User: The target is a CASTOR ACT domain-containing protein, possibly just one domain of it.

Target sequence: MARMTLAVHSQLYSIHSFSPDASIAAEIFQQDMFFVGKTKDELSVVVPAELNLDSLEEESNWRCIEVIGPLGFSMTGILASVSGALADADISIFAISTFDTDYILVKRDKLSKAIIALKKKNYQITEY

Starting nanobody, numbered sequentially: EVQLVESGGGLVQAGGSLRLSCVASGIIRKGARQAWYRQPPGNERDWVATIHRDITIYADSVKGRFTVSRDNAKNTLYLQMNSLEPEDTATYYCWDKRNDIWGQGTLVTVSS

Structure prediction before any mutation:
């Protein structure tokens, strides 16, 4: 089985929480990467750190680790395996799955530890 | 509907080079996750290389010898294969993750 490659994004990200009634600012849609999750209780938004948003709460200093591949026919178990390796290293994550792949956010000050933990589990790490 | 067609396979002497092409007939998203796989005679299909945006990754057995690239204007994925070895003999397939579609394959035979 080929080794899974993960890519570390160079950007910092922030996670914002808004009222569920908040409008999504148009400038968010201009970003190359953002995530929006809405529930009846909140509008949650992940954006690059340089974007200033007037949110109710913000968690800053996140780095993103993206699952690159090989992905083959199935993504079954990939997120579980990556998140498990980080959990074994006591690293908290914020995980997001899209149609294409998985994204795992870790705090900036935990990134070096995360990379070490992932390499010990035979993941290949590259820079983006 | 998207279709993929590989070409460029053939018989080549060990140490030689070949360039494979995979032309897409239909819309492939810019930066799409695409890959090359190969199936050696009598064996299962093995991953060779992946390209996603500007990131390329390779199986250990081909690192340093193979290069994946693409030309978005021509809707074409390439595999440059250098320093070919008899163990590289296989049918090579391209794959597009978003559409989950494969080409029909192109045979590469490397003689010793």
């Amino acid at each position: 089985m080929a080794r899974m490659t993960l890519a570390v994004h160079s950007q910092l990200y922030s996670i914002h929480s808004f009222s569920p009634d908040a409008s999504i600012a148009a400038e968010i849609f201009q970003q190359d990467m953002f995530f929006v999750g809405k529930t009846k209780d909140e509008l949650s938004v992940v954006v690059p750190a340089e974007l200033n948003l007037d949110s109710l709460e913000e968690e800053s200093n996140w780095r993103c680790i993206e699952v690159i591949g090989p992905l083959g026919f199935s993504m079954t178990g990939i997120l579980a395996s990556v998140s498990g390796a980080l959990a074994d290293a006591d690293i908290s994550i914020f995980a997001i799955s899209t149609f294409d792949t998985d994204y795992i956010l870790v705090k900036r000050d935990k990134l070096s530890k995360a990379i070490i933990a992932l390499k010990k589990k035979n993941y290949q790490i590259t820079e983006y | 509907e998207v279709q993929l067609v590989e070409s460029g396979g053939g018989l080549v002497q060990a140490g030689g080079s070949l360039r494979l092409s995979c032309v897409a007939s239909g819309i492939i998203r810019k930066g799409a996750r695409q890959a090359w796989y190969r199936q050696p005679p009598g064996n299962e299909r093995d991953w060779v290389a992946t390209i996603h945006r500007d990131i390329t990754i390779y199986a250990d057995s081909v690192k340093g010898r193979f290069t994946v690239s693409r030309d978005n204007a021509k809707n074409t994925l390439y595999l440059q294969m250098n320093s070919l070895e008899p163990e590289d003999t296989a049918t090579y397939y391209c794959w597009d993750k978003r559409n989950d579609i494969w080409g029909q394959g192109t045979l590469v035979t490397v003689s010793s």

Reply: The structures and outcomes discussed here all come from modelling, and none has been checked by experiment.

User: Does K97→R make the nanobody–target association less stable?

Reply: No, predicted stability is about the same. In CDR3, K97 rests against target L71 and hydrogen-bonds to the backbone of target D100. Arginine gives up L71 but bonds to the backbones of both F99 and D100, while the nanobody's R53 loses its salt bridge to target E66. These shifts may cancel out. The starting design remains the parent.

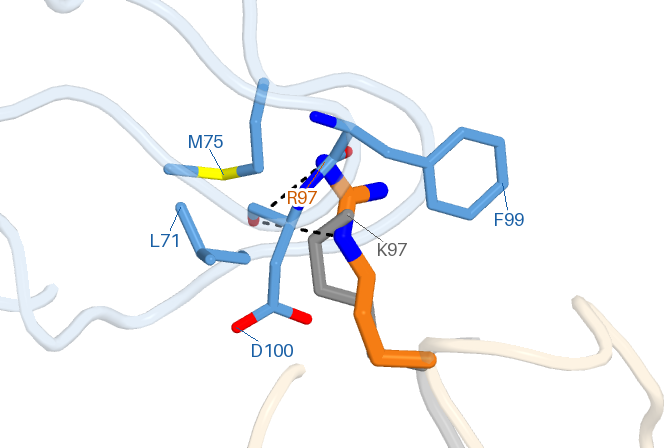
K97→R near target L71, F99 and D100, with the old side chain gray, the new one orange and target residues blue. The close-ups each come from a single predicted structure, whose polar contacts are dashed; the text counts only contacts that most of the models share.

User: Is the interaction likely to be reinforced by R53→L + I57→L?

Reply: No, it is likely undermined. In the parent's CDR2, R53 pairs with target E66 and hydrogen-bonds to Y128, while I57 lies against target T5, I68 and G69. The variant cannot be placed reliably, so its contacts are unknown and neither mutation can be singled out. Both are dropped.

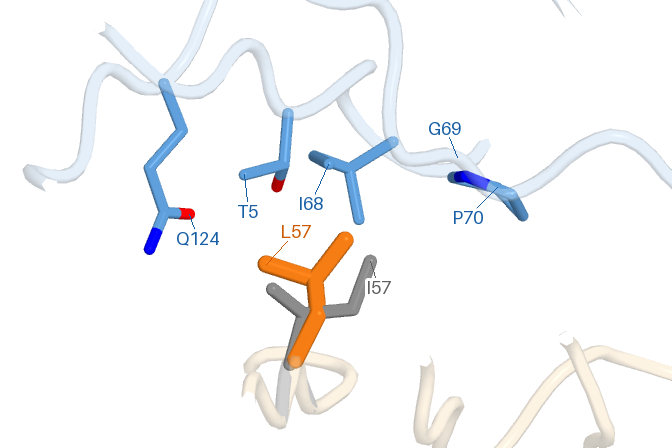
I57→L, with the variant laid onto the parent's pose, near target T5, I68 and G69.

User: Could R53→S cost the binder some of its grip?

Reply: No, the predicted grip stays as before. Serine abandons target E66 and Y128, but the nanobody's I55 picks up target T126 and its R98 forms a salt bridge with D100, perhaps compensating. R53 appears dispensable here, though it stays in the parent.

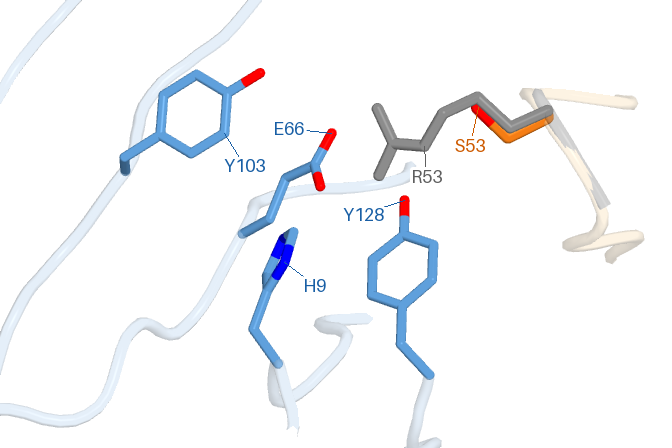
R53→S beside target E66, Y103 and Y128.

User: True or false: R33→M + R98→H would boost affinity.

Reply: False; predicted affinity stays level. R33 in CDR1 bridges to target E66 and D100, bonds to the I68 backbone and leans on I68 and L71. Methionine keeps only L71. H98 in CDR3 sits against target F99 as arginine does, and framework Y37 gains target F73. R33's many contacts may be worth less than they appear. The parent is unchanged.

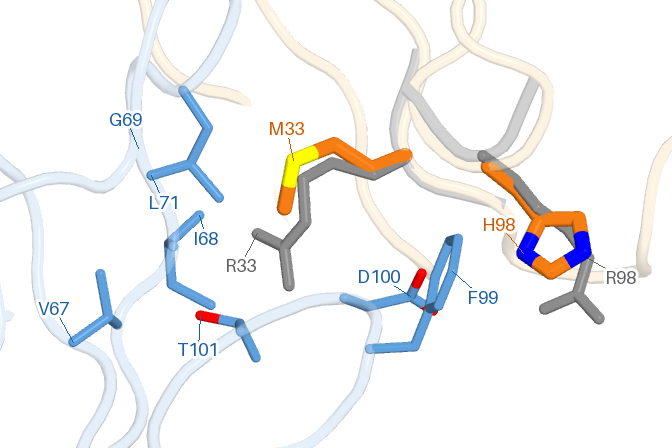
R33→M + R98→H among target I68, L71, F99 and D100.

User: Does R33→N make the association less stable?

Reply: No, it is predicted to become more stable. Asparagine sheds both salt bridges but keeps the hydrogen bond to the backbone of target I68, on a strand. The nanobody's Y37 now nestles against target G72 and F73, and its H52 against I68. A compact, neutral donor may let the surfaces settle closer. This variant becomes the parent.

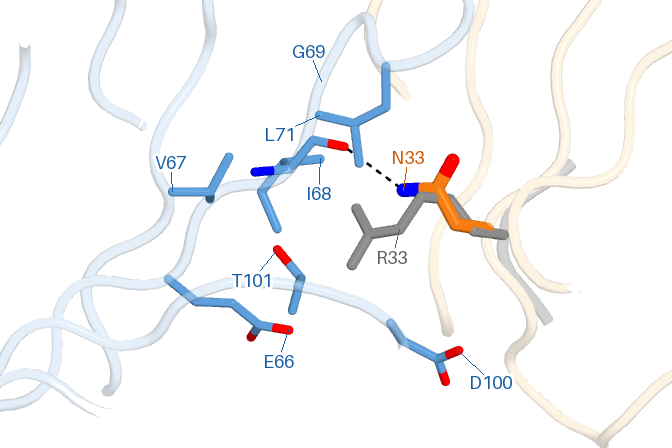
R33→N near target E66, I68, L71 and D100.

User: Is the interaction likely to be reinforced by R98→H alone?

Reply: No, it is likely left as is. In this parent, R98 lies against target F99 and forms a salt bridge with D100 in the same loop. Histidine keeps F99 and offers D100 a hydrogen bond, apparently an adequate substitute. R98 stays.

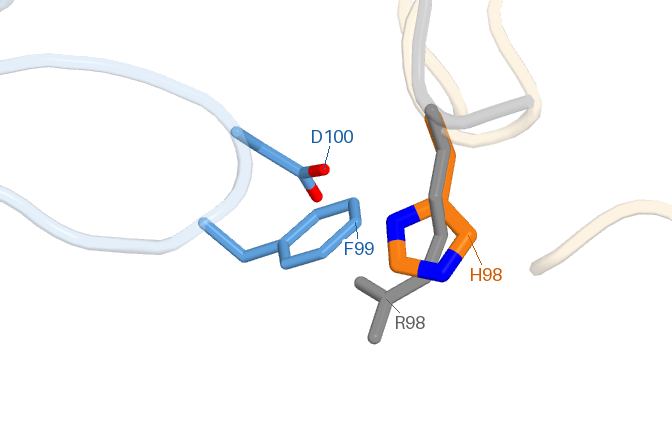
R98→H beside target F99 and D100.

User: Could R98→N cost the binder some grip?

Reply: No, the modelled grip holds. Asparagine also touches target F99 and hydrogen-bonds to D100, suggesting that position 98 needs no positive charge. The nanobody's K97 gains a bond to the F99 backbone, while Y37 packs less against target G72. The parent stands.

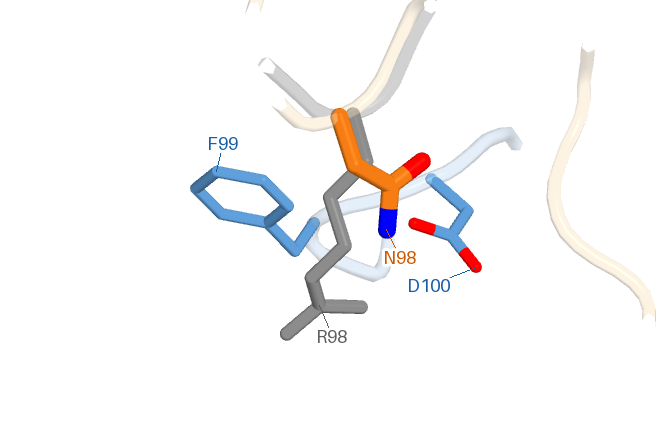
R98→N beside target F99 and D100.

User: True or false: N33→K + K97→N would boost affinity.

Reply: False; predicted affinity goes down. K33 keeps the bond to the target I68 backbone and adds V67, T101 and L71 contacts. However, N97 merely grazes target D100, where lysine bonds to the backbone and also reaches L71. The nanobody's H52 loses I68, and R98 loses its salt bridge. Either mutation could be responsible, and neither is kept.

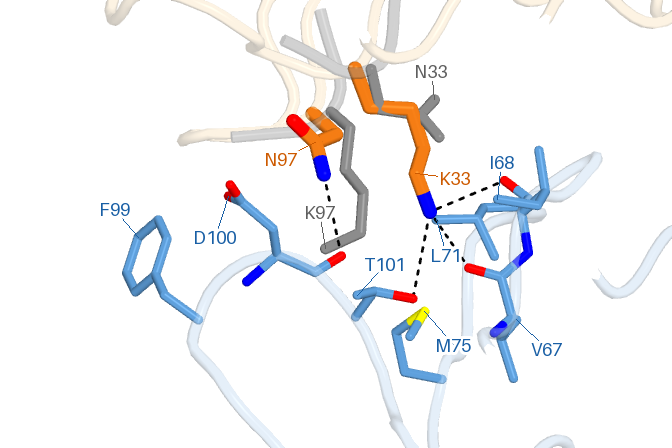
N33→K + K97→N near target V67, I68, L71, D100 and T101.

User: Does N33→D make the association less stable?

Reply: Yes, it is predicted to become less stable. Aspartate loses the bond to the target I68 backbone and only brushes I68 and L71. The nanobody's Y37 lets go of target G72 and F73, although H52 gains a bond to Y128. Aspartate matches asparagine in size, but it cannot donate a hydrogen bond, and its charge may be unwelcome near target E66 and D100. N33 stays.

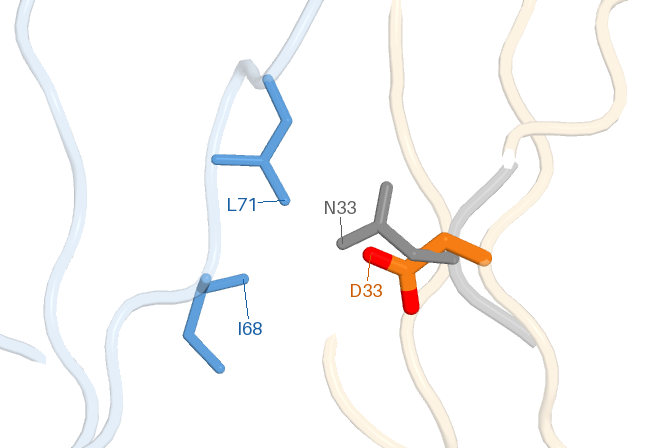
N33→D next to target I68 and L71.

User: Is the interaction likely to be reinforced by A32→T + K97→N?

Reply: Yes, likely reinforced. Position 32 in CDR1 has no lasting target contact with either side chain. N97 gives up lysine's packing on target L71 and D100 but, in this pairing, keeps the bond to the D100 backbone. The contacts do not explain the gain, and neither mutation can take sole credit. Both enter the parent.

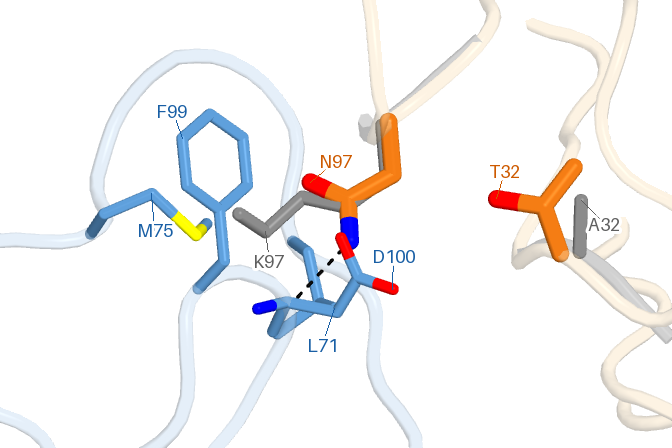
A32→T + K97→N, shown with target L71, F99 and D100.

User: Could D54→E cost the binder some grip?

Reply: No, the predicted grip tightens. D54 in CDR2 only skims target Y128, and glutamate has no consistent partner. Its neighbours gain instead: R53 hydrogen-bonds to target Y103, and I55 reaches T126. The benefit may be indirect, through how CDR2 sits on the target's strands. E54 is carried forward.

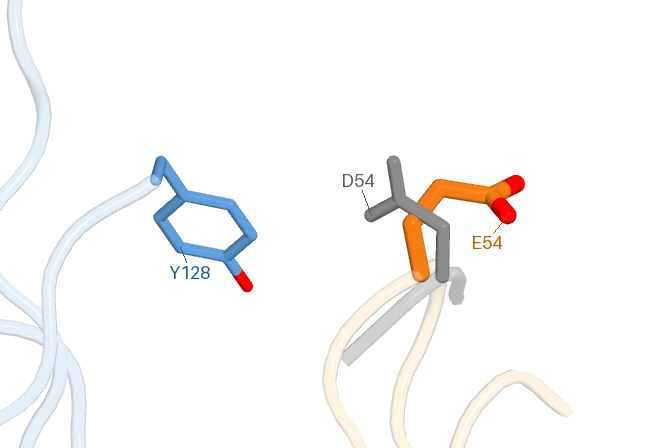
D54→E near target Y128.

User: True or false: I28→T + R98→H would boost affinity.

Reply: False; computed affinity falls. Position 28 in CDR1 makes no regular contact before or after. H98 stays against target F99, but here nothing replaces arginine's salt bridge with D100. That loss or an indirect effect of T28 could be the cause. The parent keeps I28 and R98.

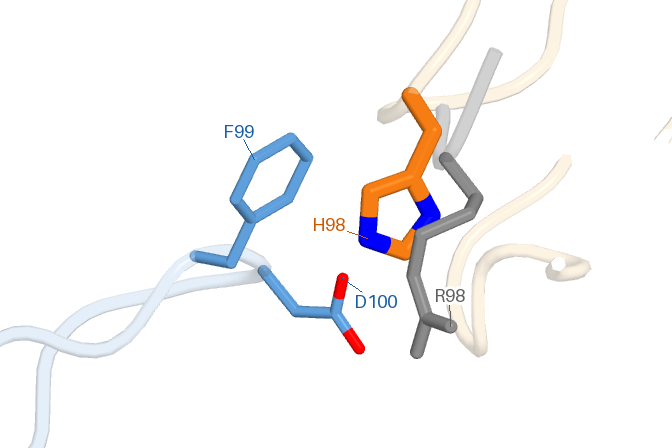
The R98→H mutation of this pair, beside target F99 and D100.

User: Does R98→H by itself make this parent's association less stable?

Reply: No, predicted stability is about the same. Histidine lies against target F99 and D100 and replaces the salt bridge with a hydrogen bond. This points to I28→T, alone or in combination, as the source of the previous loss. The parent is unchanged.

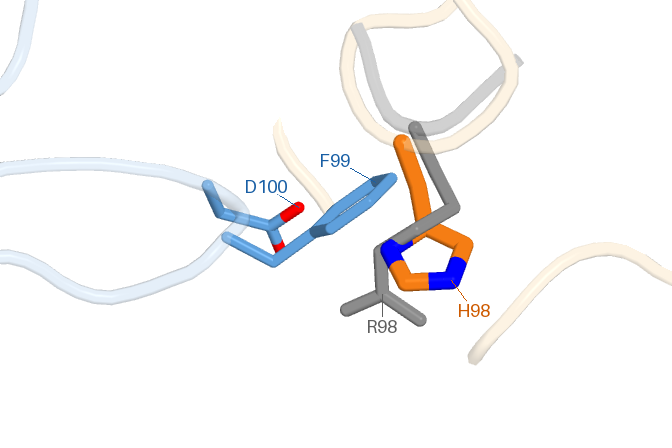
R98→H on its own, with target F99 and D100.

User: Is the interaction likely to be reinforced by N33→I?

Reply: No, it is likely undermined severely. Isoleucine presses on target L71 and D100 but cannot bond to the I68 backbone, which the nanobody's H52 takes up. Y37 shifts its bond from the target G72 backbone to that of L71, and R29 replaces R98 as D100's salt-bridge partner. Since methionine is tolerated in an earlier pairing, isoleucine's branched shape may matter as well as the missing donor. N33 stays.

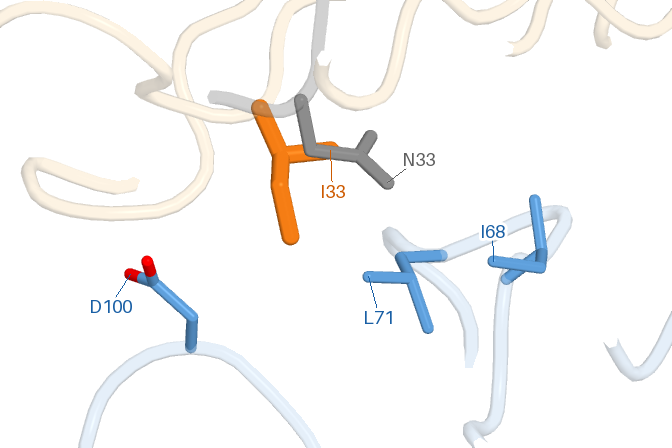
N33→I among target I68, L71 and D100.

User: Could I55→Q + R98→V cost the binder some grip?

Reply: Yes, the predicted grip loosens sharply, and the nanobody adopts a different pose. I55 covers target I68, T126 and Y128, while R98 holds F99 and D100. Neither replacement finds a stable contact. Glutamine may be too polar for its patch, and valine cannot hydrogen-bond to D100, but their effects cannot be separated. Both are discarded.

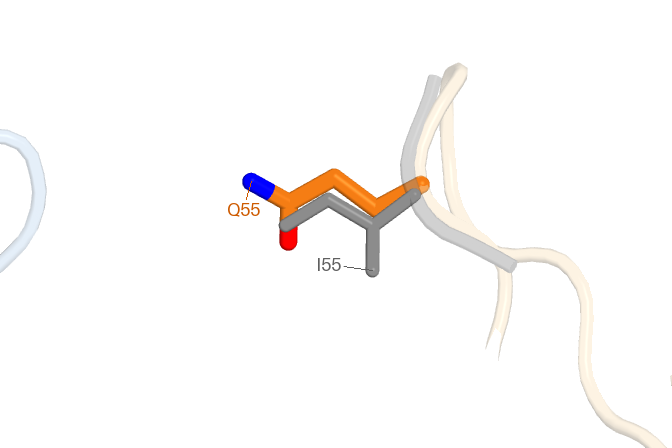
I55→Q, with the parent laid onto the variant's pose and no target residue near enough to draw.

User: True or false: R98→Y would boost affinity.

Reply: False; predicted affinity goes down. Tyrosine stays against target F99 but makes no bond to D100. The nanobody's R29 pairs with D100 instead, and N33 touches L71. Together with the histidine and asparagine variants, this suggests that position 98 does better when it also gives D100 a polar partner. R98 remains.

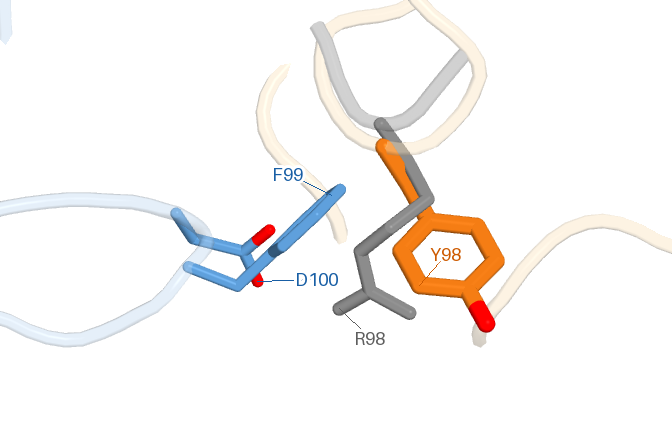
R98→Y beside target F99 and D100.

User: Does N97→S make the association less stable?

Reply: Yes, it is predicted to become far less stable. Serine still hydrogen-bonds to target D100, but no longer to its backbone. Lysine and arginine both reach that backbone, as N97 does in the parent, so serine may be too short. That small change in contacts hardly explains the size of the loss. N97 is retained.

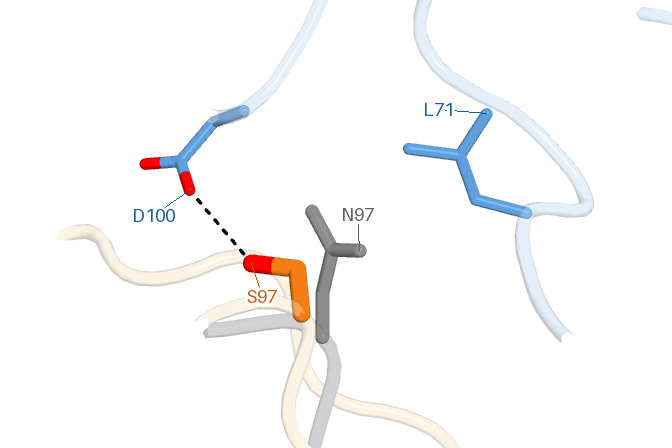
N97→S near target L71 and D100.

User: Is the interaction likely to be reinforced by H52→M + I55→V?

Reply: No, it is likely undermined by a wide margin. In CDR2, H52 hydrogen-bonds to target E66 and rests on I68, while I55 spans I68, T126 and Y128. Methionine lacks histidine's donor and valine has less reach than isoleucine, so either could contribute. With no trustworthy pose for the variant, that remains conjecture. The parent stands.

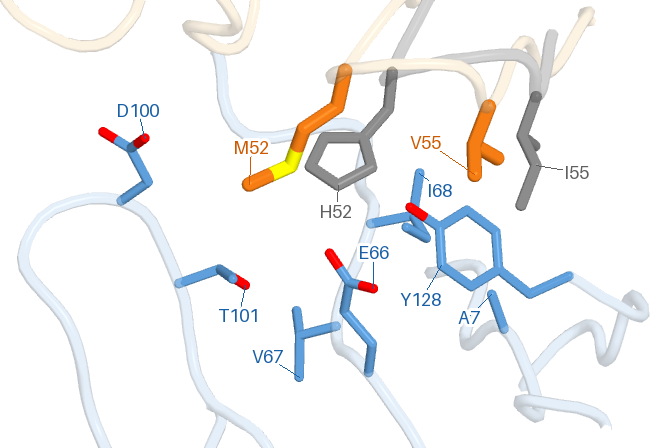
H52→M + I55→V, shown with target E66, I68 and Y128.

User: Could R53→P cost the binder some grip?

Reply: Yes, the modelled grip loosens greatly. Proline only leans on target Y128, losing arginine's salt bridge with E66 and hydrogen bonds to Y103 and Y128. Serine is tolerated in the starting design without such bonds, so proline's rigid backbone may be distorting CDR2, or R53 may matter more in this parent. R53 stays.

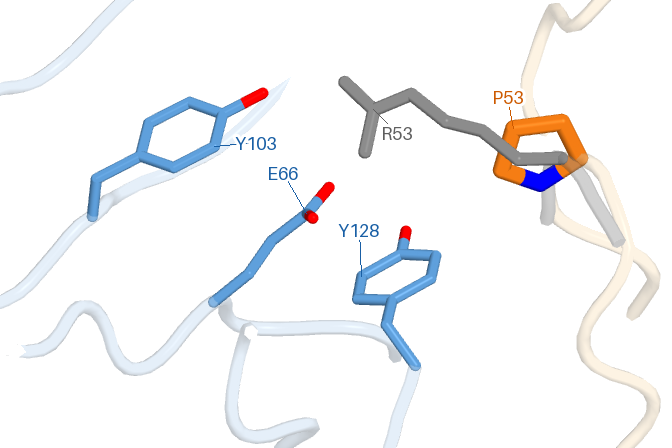
R53→P beside target E66, Y103 and Y128.

User: Which design comes out best overall?

Reply: The one carrying A32→T + R33→N + D54→E + K97→N. It is predicted to bind far better than the starting nanobody, with moderate confidence in the modelled interface.

Its sequence: EVQLVESGGGLVQAGGSLRLSCVASGIIRKGTNQAWYRQPPGNERDWVATIHREITIYADSVKGRFTVSRDNAKNTLYLQMNSLEPEDTATYYCWDNRNDIWGQGTLVTVSS

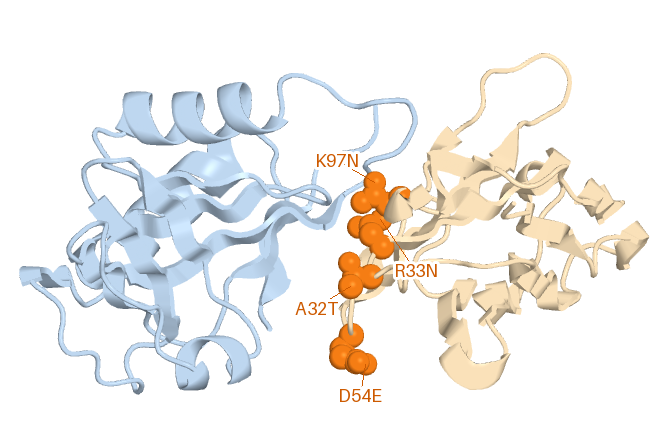
The whole final complex, with the target pale blue, the nanobody pale orange and side chains that differ from the start as orange spheres.

User: What does this target want from a binder?

Reply: The predictions favor well-placed hydrogen bonds amid hydrophobic packing, more than extra salt bridges. At nanobody position 33, they prefer asparagine, a compact neutral donor to the target I68 backbone, and disfavor aspartate and especially isoleucine. Position 97 should reach the target D100 backbone, as asparagine does alongside T32; serine is best avoided. Position 98 should touch target F99 and bond to D100, with arginine, histidine or asparagine serving and tyrosine faring worse.

In CDR2, the best design has polar H52 and R53 facing target E66, with hydrophobic I55 over I68, T126 and Y128 and I57 over T5 and G69. Avoid proline at 53 and keep E54, whose benefit seems indirect. Positions 52, 55 and 57 change only in pairs, all unfavorable, so retaining them is prudent, as is keeping I28.

The nanobody's Y37, R45, W47, W95 and W102 cover the target loop from P70 to F73, with Y37 also bonding to the G72 backbone. None is mutated, so the case for keeping this largely aromatic surface rests on its modelled contacts alone.